Interface positions on a three-helix minibinder against a mycobacterial tetratricopeptide repeat protein

The target is a tetratricopeptide repeat protein from Mycobacterium, and the sequence used may be a single domain of it. Repeats of this family are pairs of helices that commonly serve as docking surfaces for other proteins. Everything below about structure and binding was computed, and nothing was measured.

Target sequence: MSDGPDQPVDAVDPVARADTEWRSALATFGPDHESTLTALLALASARWTAGDTLGAVHDAGRVLAVRRETLGDEHPHTLGVAGLVTIWRYHRGDEGSVDELRELVPVMTRVLGAEQADTLWATHALASAEDAGGDPAARLLRWVRGFRRDRPSTTTSPTASGAG

Starting design (minibinder, 89 residues): SSEKAKEIAKYLKILLKKYDDPKIRKYLDLVEQLLDIYIFIFENDDSEEEQKEALNGILEALNYAEKKYNIDDPNIKAIKEKAEEILSE

In silico complex, binder last:
């Protein structure tokens, strides 16, 4: 009978290692504990880097939900992860993300400060979104590119596509 | 639906042959990429949420291009109707 927890995880697969560490924290501390939330954010970051941007947003969104419940919407730790989720959704081209950025940046500016790194990151993302002037093309192209990046194992060489 | 996606592709081919203006082609090429993604998701029995995002993206791109360049084209209307039919399923 194999013991799944003791089996080596692929050492070159940061997502698998982060997932293992998160599951361990979850079992030890429960879902709402700071150590578990930190591990879940590490898993989200590994997924983002690996191109699983939907999984990354989902995992960070779970941290956001817990922090909203336990710390409140405007707590600095809640705002930090709200900024991360919203900026990631913007880079994915998700519907509604620009409106969310527009609402979030003023709150981050007031609570975290205009020069705080998370606030600067969100402000830059919002400025980029507003340069598009309501034209959806840049956002939609980011969504297309992100979709293709998220699925590298399903990527095909489209040498014959666009025969029009 | 695979049948409705093939109909969208048919109308899109007509539009791609009809419009040479790069400003308009920008949106038609984007619609082609979104349709390719929709077909890929559908054929791989993948996320329903991403299917809807691709179709909504097609509608957004076409609605914007129509208003910006005052385009009144039955092939664009046909694509929008088919995309809306799929979204209502």
């Amino acid at each position: 009978m194999s013991d799944g927890p003791d089996q080596p995880v692929d050492a070159v697969d940061p997502v698998a290692r982060a997932d293992t560490e998160w599951r361990s924290a979850l079992a030890t501390f429960g879902p709402d504990h700071e150590s578990t939330l930190t591990a879940l954010l590490a898993l989200a970051s590994a997924r983002w880097t690996a191109g699983d941007t939907l999984g990354a947003v989902h995992d960070a969104g779970r941290v956001l939900a817990v922090r909203r419940e336990t710390l409140g919407d405007e707590h600095p730790h809640t705002l930090g992860v709200a900024g991360l989720v919203t900026i990631w959704r913007y880079h994915r081209g998700d519907e509604g993300s620009v409106d969310e950025l527009r609402e979030l940046v003023p709150v981050m500016t007031r609570v975290l400060g205009a020069e705080q790194a998370d606030t600067l990151w969100a402000t830059h993302a919002l400025a980029s979104a507003e340069d598009a002037g309501g034209d959806p093309a840049a956002r939609l192209l980011r969504w297309v590119r992100g979709f293709r990046r998220d699925r590298p194992s399903t990527t095909t060489s489209p040498t014959a596509s666009g025969a029009g | 639906s695979s049948e409705k996606a093939k109909e969208i592709a048919k109308y899109l081919k007509i539009l791609l042959k009809k419009y040479d203006d790069p400003k308009i082609r920008k949106y038609l090429d984007l619609v082609e990429q979104l349709l390719d993604i929709y077909i890929f998701i559908f054929e791989n029995d993948d996320s329903e949420e991403e299917q809807k995002e691709a179709l909504n993206g097609i509608l957004e791109a076409l609605n914007y291009a129509e208003k910006k360049y005052n385009i009144d084209d039955p092939n664009i209307k046909a694509i929008k109707e088919k995309a809306e039919e799929i979204l209502s399923e």

In the starting model, the binder's helices 2 and 3 lay against the target. At one end of helix 2, Lys26 formed a salt bridge with the target's Asp135, and Tyr27 hydrogen-bonded to the same aspartate. Further along, Leu30, Leu34, Ile37, Phe40 and Ile41 covered a greasy strip made of the target's Ala137, Leu140, Trp143, Val144 and Phe147. Gln33 hydrogen-bonded to the target's Arg148. Asp46, in the loop after helix 2, and Glu50, on helix 3, both formed salt bridges with the target's Arg151. Helix 3 also supplied Glu53 and Ala54 against Trp143, Glu60 paired with Arg139, and Tyr64 over Gly134, Asp135 and Pro136. Each variant below was built on the best design so far, called the template.

1. The first variant carried two changes, phenylalanine 40 to tyrosine and tyrosine 64 to isoleucine. Phe40, on helix 2, rested on the target's Phe147 and Arg151; Tyr64, on helix 3, covered Gly134, Asp135 and Pro136. Predicted affinity fell sharply, and the template stayed as it was. The model gave no trustworthy placement for either new side chain, so there were no new contacts to read. Isoleucine lacks tyrosine's ring and hydroxyl, which may have mattered, but this pair alone can't say which change did the harm.

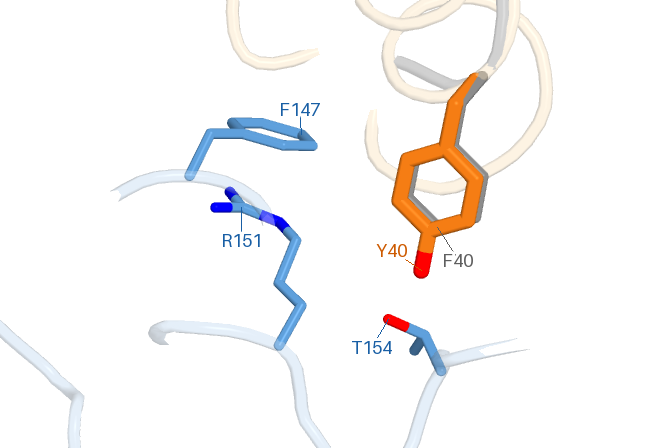
Phenylalanine 40 to tyrosine, with the variant laid onto the earlier design's pose: old side chain gray, new one orange, and the target's Phe147, Arg151 and Thr154 blue. Only one of the repeated predictions is pictured each time, with dashes for its possible hydrogen bonds; the text goes by what most predictions agree on, which may be fewer bonds.

2. Next came lysine 26 to arginine, on helix 2. The lysine's contact was its salt bridge with the target's Asp135. Predicted affinity rose clearly, and the arginine was carried forward into the template. Arg26 gave up Asp135, paired with the target's Glu130 instead, and lay along Arg102 and Leu126. Nearby, the binder's Pro22 now touched Glu103 and Lys23 touched Asp99, while Asp21 came close to Glu103, a like charge. A likely reason is that arginine keeps the positive charge this acidic patch favors and adds a larger side chain to pack with.

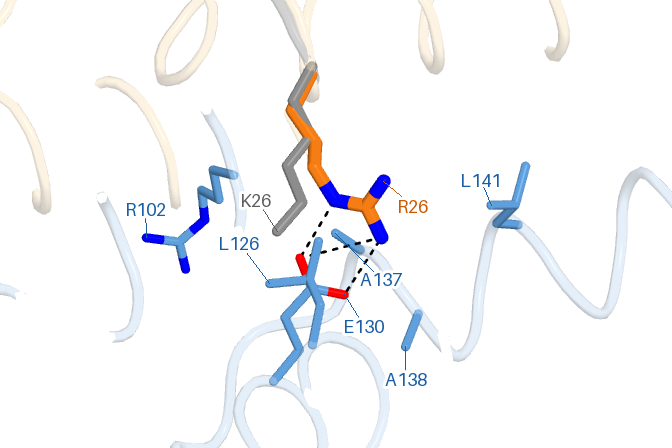
Lysine 26 to arginine, with the old binder laid onto the new pose, and the target's Arg102, Leu126, Glu130, Ala137, Ala138 and Leu141.

3. This variant changed tyrosine 64 to arginine. In the template, Tyr64 sat on helix 3 against the target's Asp135 and Pro136. Computed binding went down by a wide margin, and the template was kept. No reliable pose came out for the arginine, so its contacts are unknown. A positive charge might have been expected to suit Asp135, so the tyrosine's aromatic surface was perhaps the more important feature here.

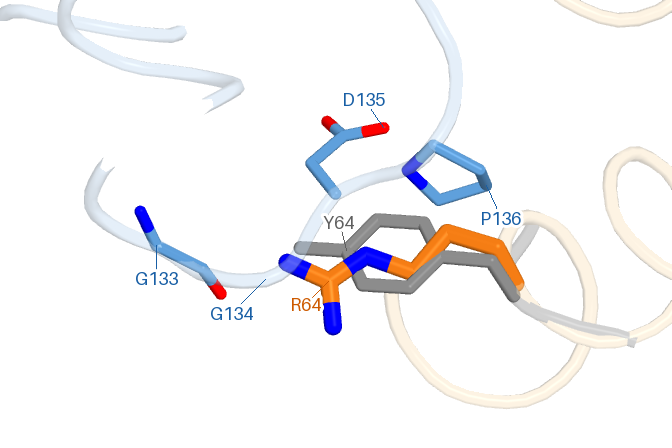
Tyrosine 64 to arginine, with the variant laid onto the earlier design's pose, and the target's Gly133, Gly134, Asp135 and Pro136.

4. Phenylalanine 40 to tyrosine was then tried by itself. Phe40 was still packed on the target's Phe147 and Arg151. Predicted affinity was essentially unchanged, and the template was not replaced. Tyr40 kept both contacts and added Thr154. The ring that does the packing is common to both residues, which probably explains the tie. It also makes the change at position 64 the likelier culprit in variant 1, although that variant had Lys26 in place of Arg26.

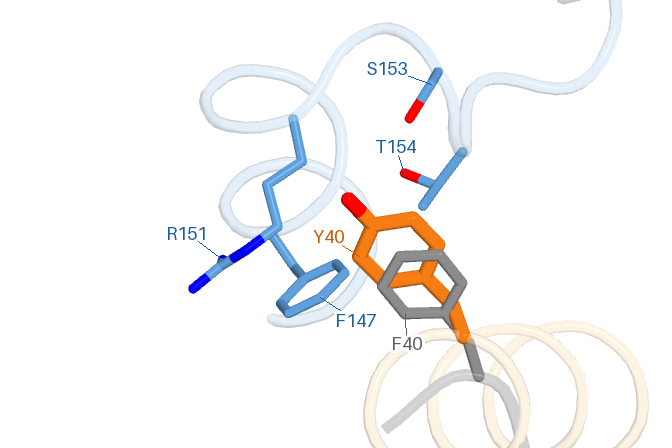
Phenylalanine 40 to tyrosine, with the target's Phe147, Arg151, Ser153 and Thr154.

5. Here the change was isoleucine 37 to leucine, in the middle of helix 2. Ile37 touched the target's Trp143, Val144 and Phe147. Predicted affinity was lower, and the template stood. Leu37 held on to Trp143 and Val144 but lost Phe147, and the whole binder shifted. Pro22 came away from Glu103, Lys23 from Asp99 and Gln33 from Val144. The two side chains are equally greasy, so the difference in their shape is the probable cause.

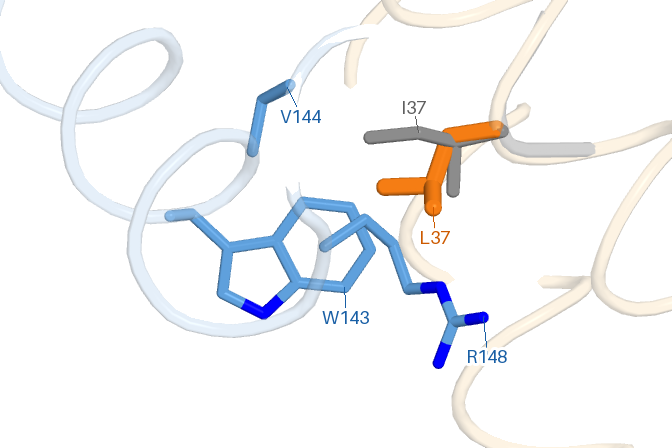
Isoleucine 37 to leucine, with the old binder laid onto the new pose, and the target's Trp143, Val144 and Arg148.

6. Glutamate 50 to glutamine came next, near the start of helix 3. Glu50 packed on the target's Phe147 and formed a salt bridge with Arg151. Computed binding barely moved, so the template remained. Gln50 still lay on Phe147 and exchanged the salt bridge for a hydrogen bond to Arg151. The negative charge at this position seems to have been worth little, perhaps because a polar side chain of similar size could still engage the arginine.

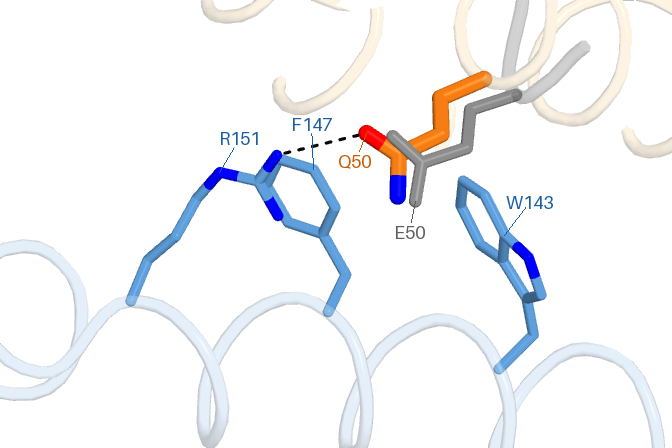
Glutamate 50 to glutamine, with the target's Trp143, Phe147 and Arg151.

7. Two changes were combined: isoleucine 37 to glutamate and aspartate 46 to asparagine. Ile37 was packed on the target's Trp143, Val144 and Phe147, and Asp46, in the loop, formed a salt bridge with Arg151. Predicted affinity was far higher, and both changes went into the template. Glu37 stayed against Trp143 and Val144, reached Arg148, and formed salt bridges with Arg148 and Arg151. Asn46 had no lasting contact with the target, Phe40 moved off Phe147, and Glu50 lost its salt bridge with Arg151. A negative charge set between two arginines is a plausible source of the gain, but the two changes were never tested apart.

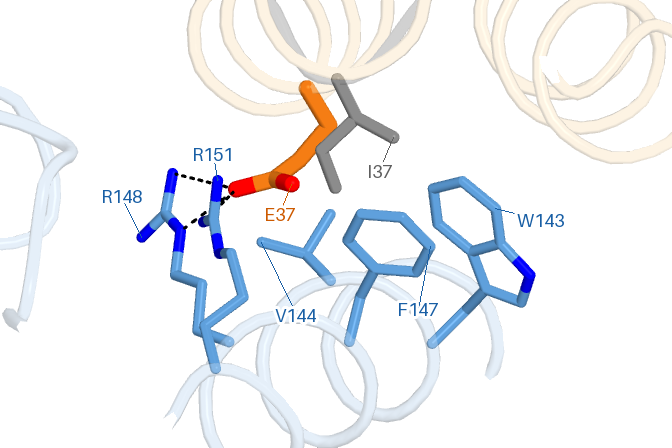
Isoleucine 37 to glutamate, with the target's Trp143, Val144, Phe147, Arg148 and Arg151.

8. This variant paired glutamate 37 to leucine with glutamate 53 to tryptophan. Glu37 had the contacts just described; Glu53, on helix 3, packed on the target's Trp143 and hydrogen-bonded to it. Predicted affinity dropped a long way, and the template was retained. Leu37 packed on Trp143, Val144 and Phe147, and Phe40 regained Phe147, but both salt bridges were gone. Trp53 still packed on Trp143 without the hydrogen bond. Asp21, Pro22 and Lys23 also drew away from Glu103 and Asp99. Lost charge pairing probably contributed, though the tryptophan's share is unknown.

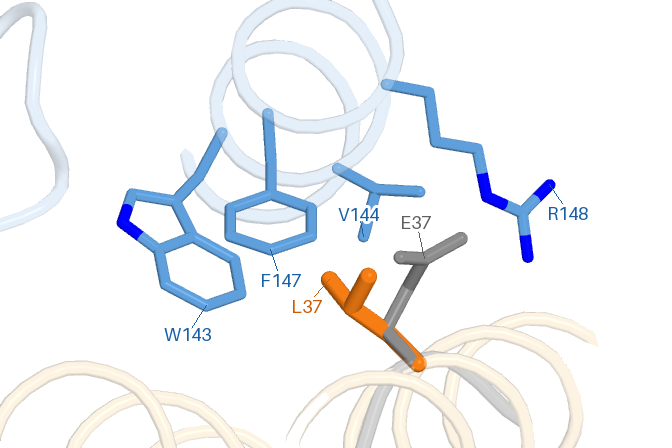
Glutamate 37 to leucine, with the old binder laid onto the new pose, and the target's Trp143, Val144, Phe147 and Arg148.

9. Phenylalanine 40 to tyrosine returned, now together with alanine 61 to valine. Phe40 packed on the target's Arg151 in this template, and Ala61, on helix 3, made only light contact with Pro136 and Leu140. Computed binding went down heavily, and the template was unchanged. Both new side chains touched the same target residues as the old ones, so the contacts do not explain the drop. The tyrosine had been neutral alone, which casts some suspicion on the bulkier valine, but that earlier test used a different template.

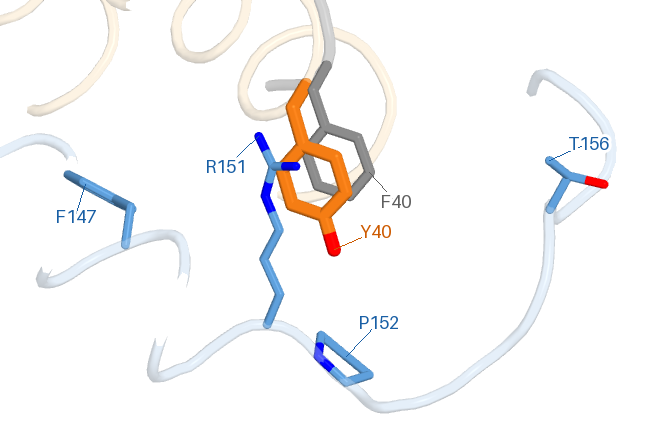
Phenylalanine 40 to tyrosine, with the target's Phe147, Arg151, Pro152 and Thr156.

10. Tyrosine 69 to histidine was a change towards the far end of helix 3. Tyr69 hydrogen-bonded to the target's Asp99 and Arg102. Predicted affinity fell by a large amount, and the template held. His69 found no stable partner on the target. Other contacts went too: Pro22 with Glu103, Tyr27's hydrogen bond to Arg102, and Glu37's salt bridge with Arg151. The smaller histidine probably could not replace the tyrosine's hydrogen bonds.

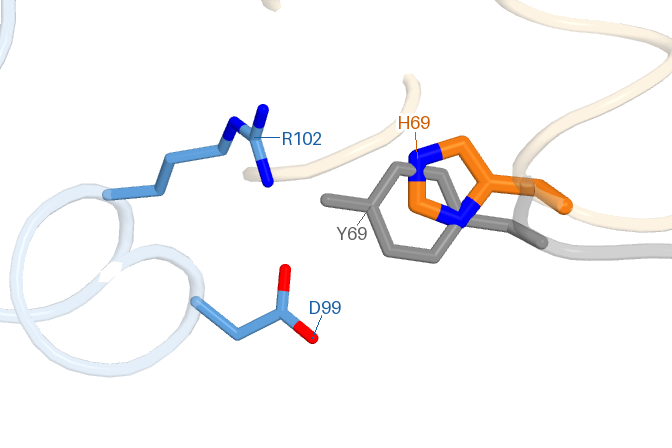
Tyrosine 69 to histidine, with the target's Asp99 and Arg102.

11. Aspartate 36 to threonine followed, on helix 2. Asp36 hydrogen-bonded to the target's Thr159. The variant's predicted affinity was much lower, and the template carried on. Thr36 made no lasting contact, Arg26 lost Leu126, and Tyr69 lost its hydrogen bonds to Asp99 and Arg102. Threonine is polar but shorter and uncharged, which may be why it failed to keep Thr159.

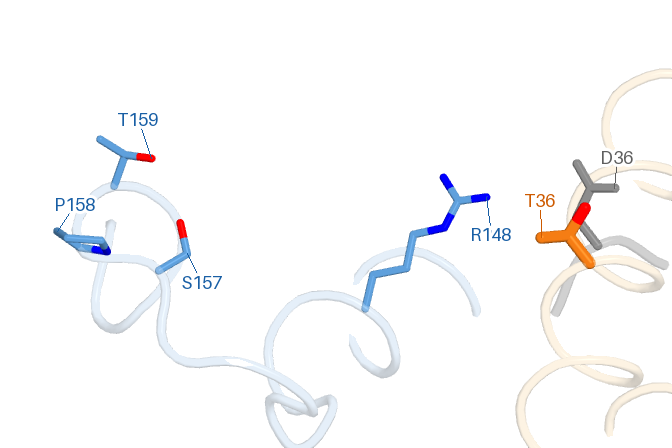
Aspartate 36 to threonine, with the target's Arg148, Ser157, Pro158 and Thr159.

12. The change here was glutamate 60 to tryptophan, on helix 3. Glu60 packed on the target's Pro136 and formed a salt bridge with Arg139. Predicted affinity went down steeply, and the template was kept. The tryptophan could not be placed with any certainty. It is bulky and has no charge to offer Arg139, so either feature could be behind the loss.

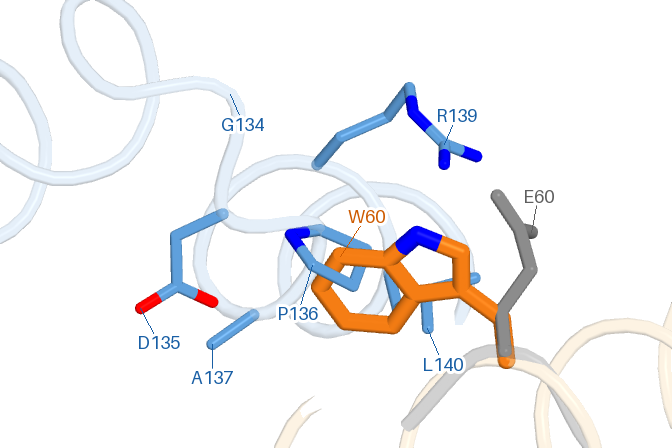
Glutamate 60 to tryptophan, with the variant laid onto the earlier design's pose, and the target's Gly134, Asp135, Pro136, Ala137, Arg139 and Leu140.

13. Glutamine 33 to valine and glutamate 50 to arginine were made together. Gln33, on helix 2, packed on the target's Val144, and Glu50, on helix 3, packed on Phe147. Computed binding was lower, though not drastically, and the template stayed. Val33 and Arg50 kept those same contacts, while Tyr27 lost Ala137. Arg50 may have been unwelcome in a region that already holds the target's Arg148 and Arg151, but the pair leaves this open.

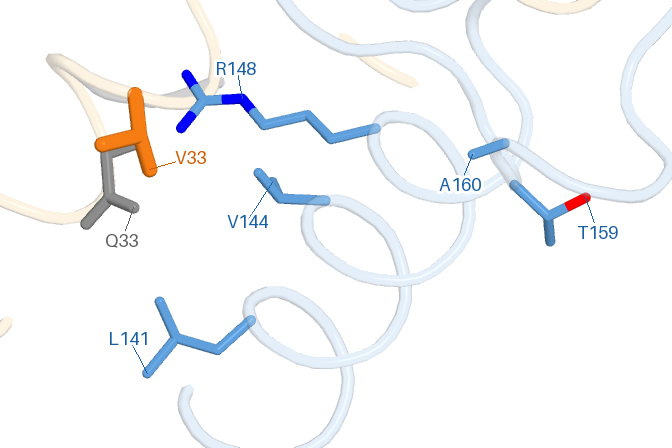
Glutamine 33 to valine, with the target's Leu141, Val144, Arg148, Thr159 and Ala160.

14. Two helix 2 changes came next, lysine 23 to glutamate and leucine 34 to tryptophan. Lys23 packed on the target's Asp99 and Glu103 and formed a salt bridge with Glu103; Leu34 packed on Trp143 and Val144. Predicted affinity was far lower, and the template survived. Neither new side chain had a dependable pose. Glutamate would put a negative charge near two acidic residues, and tryptophan is much larger than leucine. Both are plausible problems, and the variant does not separate them.

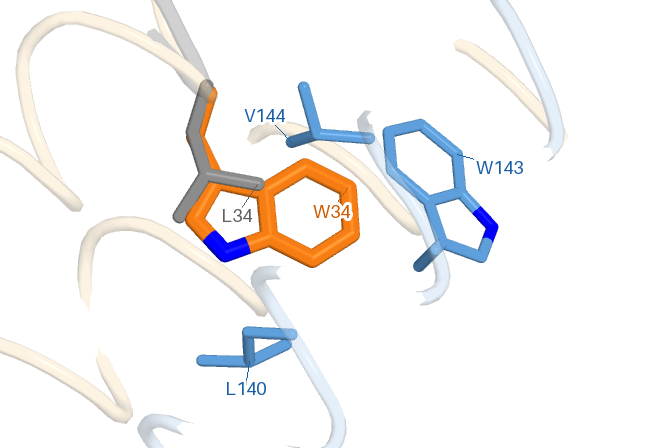
Leucine 34 to tryptophan, with the variant laid onto the earlier design's pose, and the target's Leu140, Trp143 and Val144.

15. Glutamate 50 was then changed to isoleucine. In this template, the glutamate's only steady contact was packing on the target's Phe147. Predicted affinity stayed level, and the template was not replaced. Ile50 packed on Phe147 and Trp143, while Ile41 let go of Phe147. A greasy side chain fits beside those aromatics, and the gain and loss of contact may simply have cancelled.

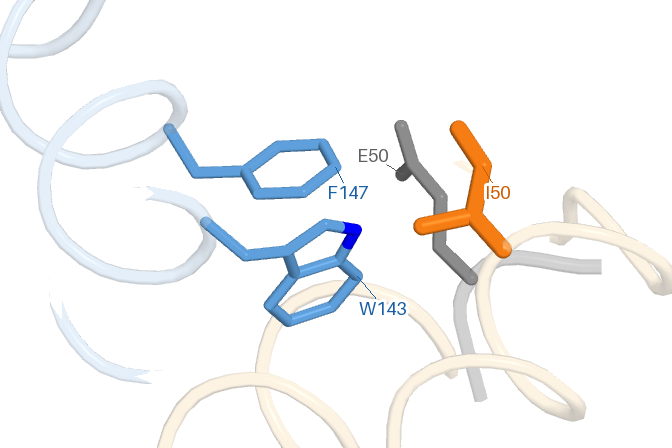
Glutamate 50 to isoleucine, with the target's Trp143 and Phe147.

16. Leucine 30 to histidine and glutamate 32 to phenylalanine were tried together on helix 2. Leu30 packed on the target's Ala137, Leu140 and Leu141, and Glu32 on Thr159. Computed binding went sharply down, and the template remained. Neither replacement was placed convincingly. Putting a polar histidine into a greasy pocket is a likely part of the trouble, but the phenylalanine's effect cannot be judged.

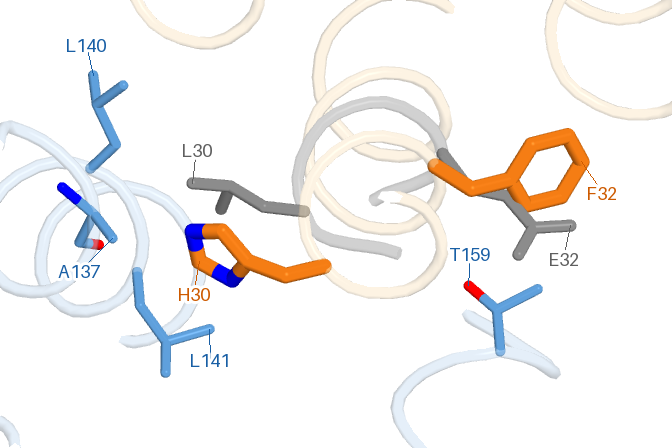
Leucine 30 to histidine and glutamate 32 to phenylalanine, with the variant laid onto the earlier design's pose, and the target's Ala137, Leu140, Leu141 and Thr159.

17. The last variant joined glutamate 37 to alanine with phenylalanine 40 to leucine. Glu37 packed on the target's Trp143, Val144 and Arg148 and held its salt bridges with Arg148 and Arg151; Phe40 packed on Arg151. Predicted affinity fell a great deal, and the template was final. Ala37 touched Trp143 and Phe147, and Leu40 touched Phe147 and Arg151. Glu50 lost Phe147, and Tyr69 lost both hydrogen bonds. Alanine cannot pair with the arginines, which probably hurt, though leucine 40 may have added to it.

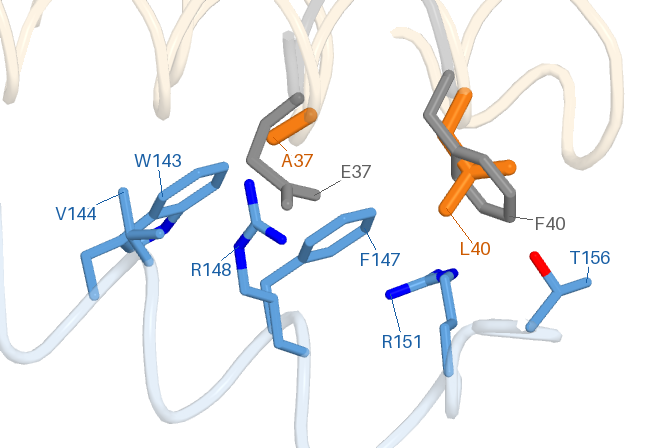
Glutamate 37 to alanine and phenylalanine 40 to leucine, with the target's Trp143, Val144, Phe147, Arg148, Arg151 and Thr156.

The best design was therefore the one from variant 7, which differs from the start by arginine 26, glutamate 37 and asparagine 46. Its predicted affinity was far higher than the starting design's, and its interface was modelled with confidence.

Final design: SSEKAKEIAKYLKILLKKYDDPKIRRYLDLVEQLLDEYIFIFENDNSEEEQKEALNGILEALNYAEKKYNIDDPNIKAIKEKAEEILSE

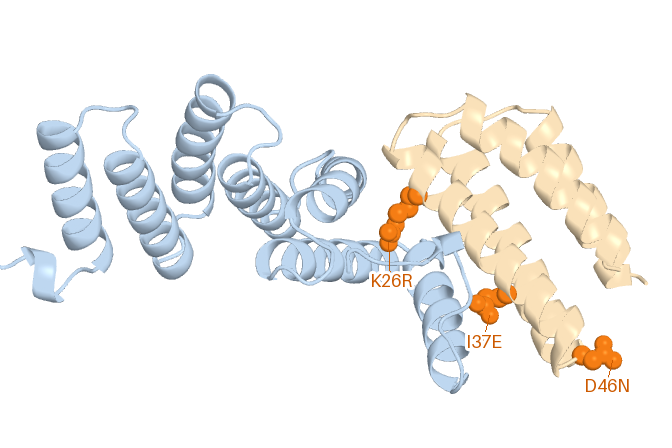
The whole final complex, target pale blue and binder pale orange, with the side chains that differ from the start as orange spheres.

What this target wants, as far as the predictions go, is a greasy core bordered by well-matched charges. On helix 2, they favor leucine at 30 and 34, against the target's Ala137, Leu140, Trp143 and Val144, although the replacements there were tested only alongside other changes. Position 37 favors glutamate, which can stay on Trp143 and Val144 while pairing with Arg148 and Arg151. Every variant that removed it did much worse, each with a second change. At the acidic end of the site, around Glu103 and Glu130, the binder should be positive: arginine at 26 beat lysine outright, and lysine at 23 is the sensible choice.

Some polar positions look demanding. Asp36, Glu60 and Tyr69 each lost heavily when changed alone, so their partners Thr159, Arg139, and Asp99 with Arg102 are worth keeping. Tyr64 also looks hard to replace, since arginine failed there alone and isoleucine failed in a pair. Position 50 is forgiving, taking glutamine or isoleucine at no predicted cost, with arginine doubtful. Position 40 favors an aromatic residue; tyrosine matched phenylalanine when tested alone, before glutamate 37 was in place.

The predictions advise against bulky tryptophan at 60, and give reason for caution with it at 34 and 53. They also caution against negative charge near Asp99 and Glu103, and against extra bulk at 61. Asparagine 46 is best treated as harmless in company, since its own effect was never isolated.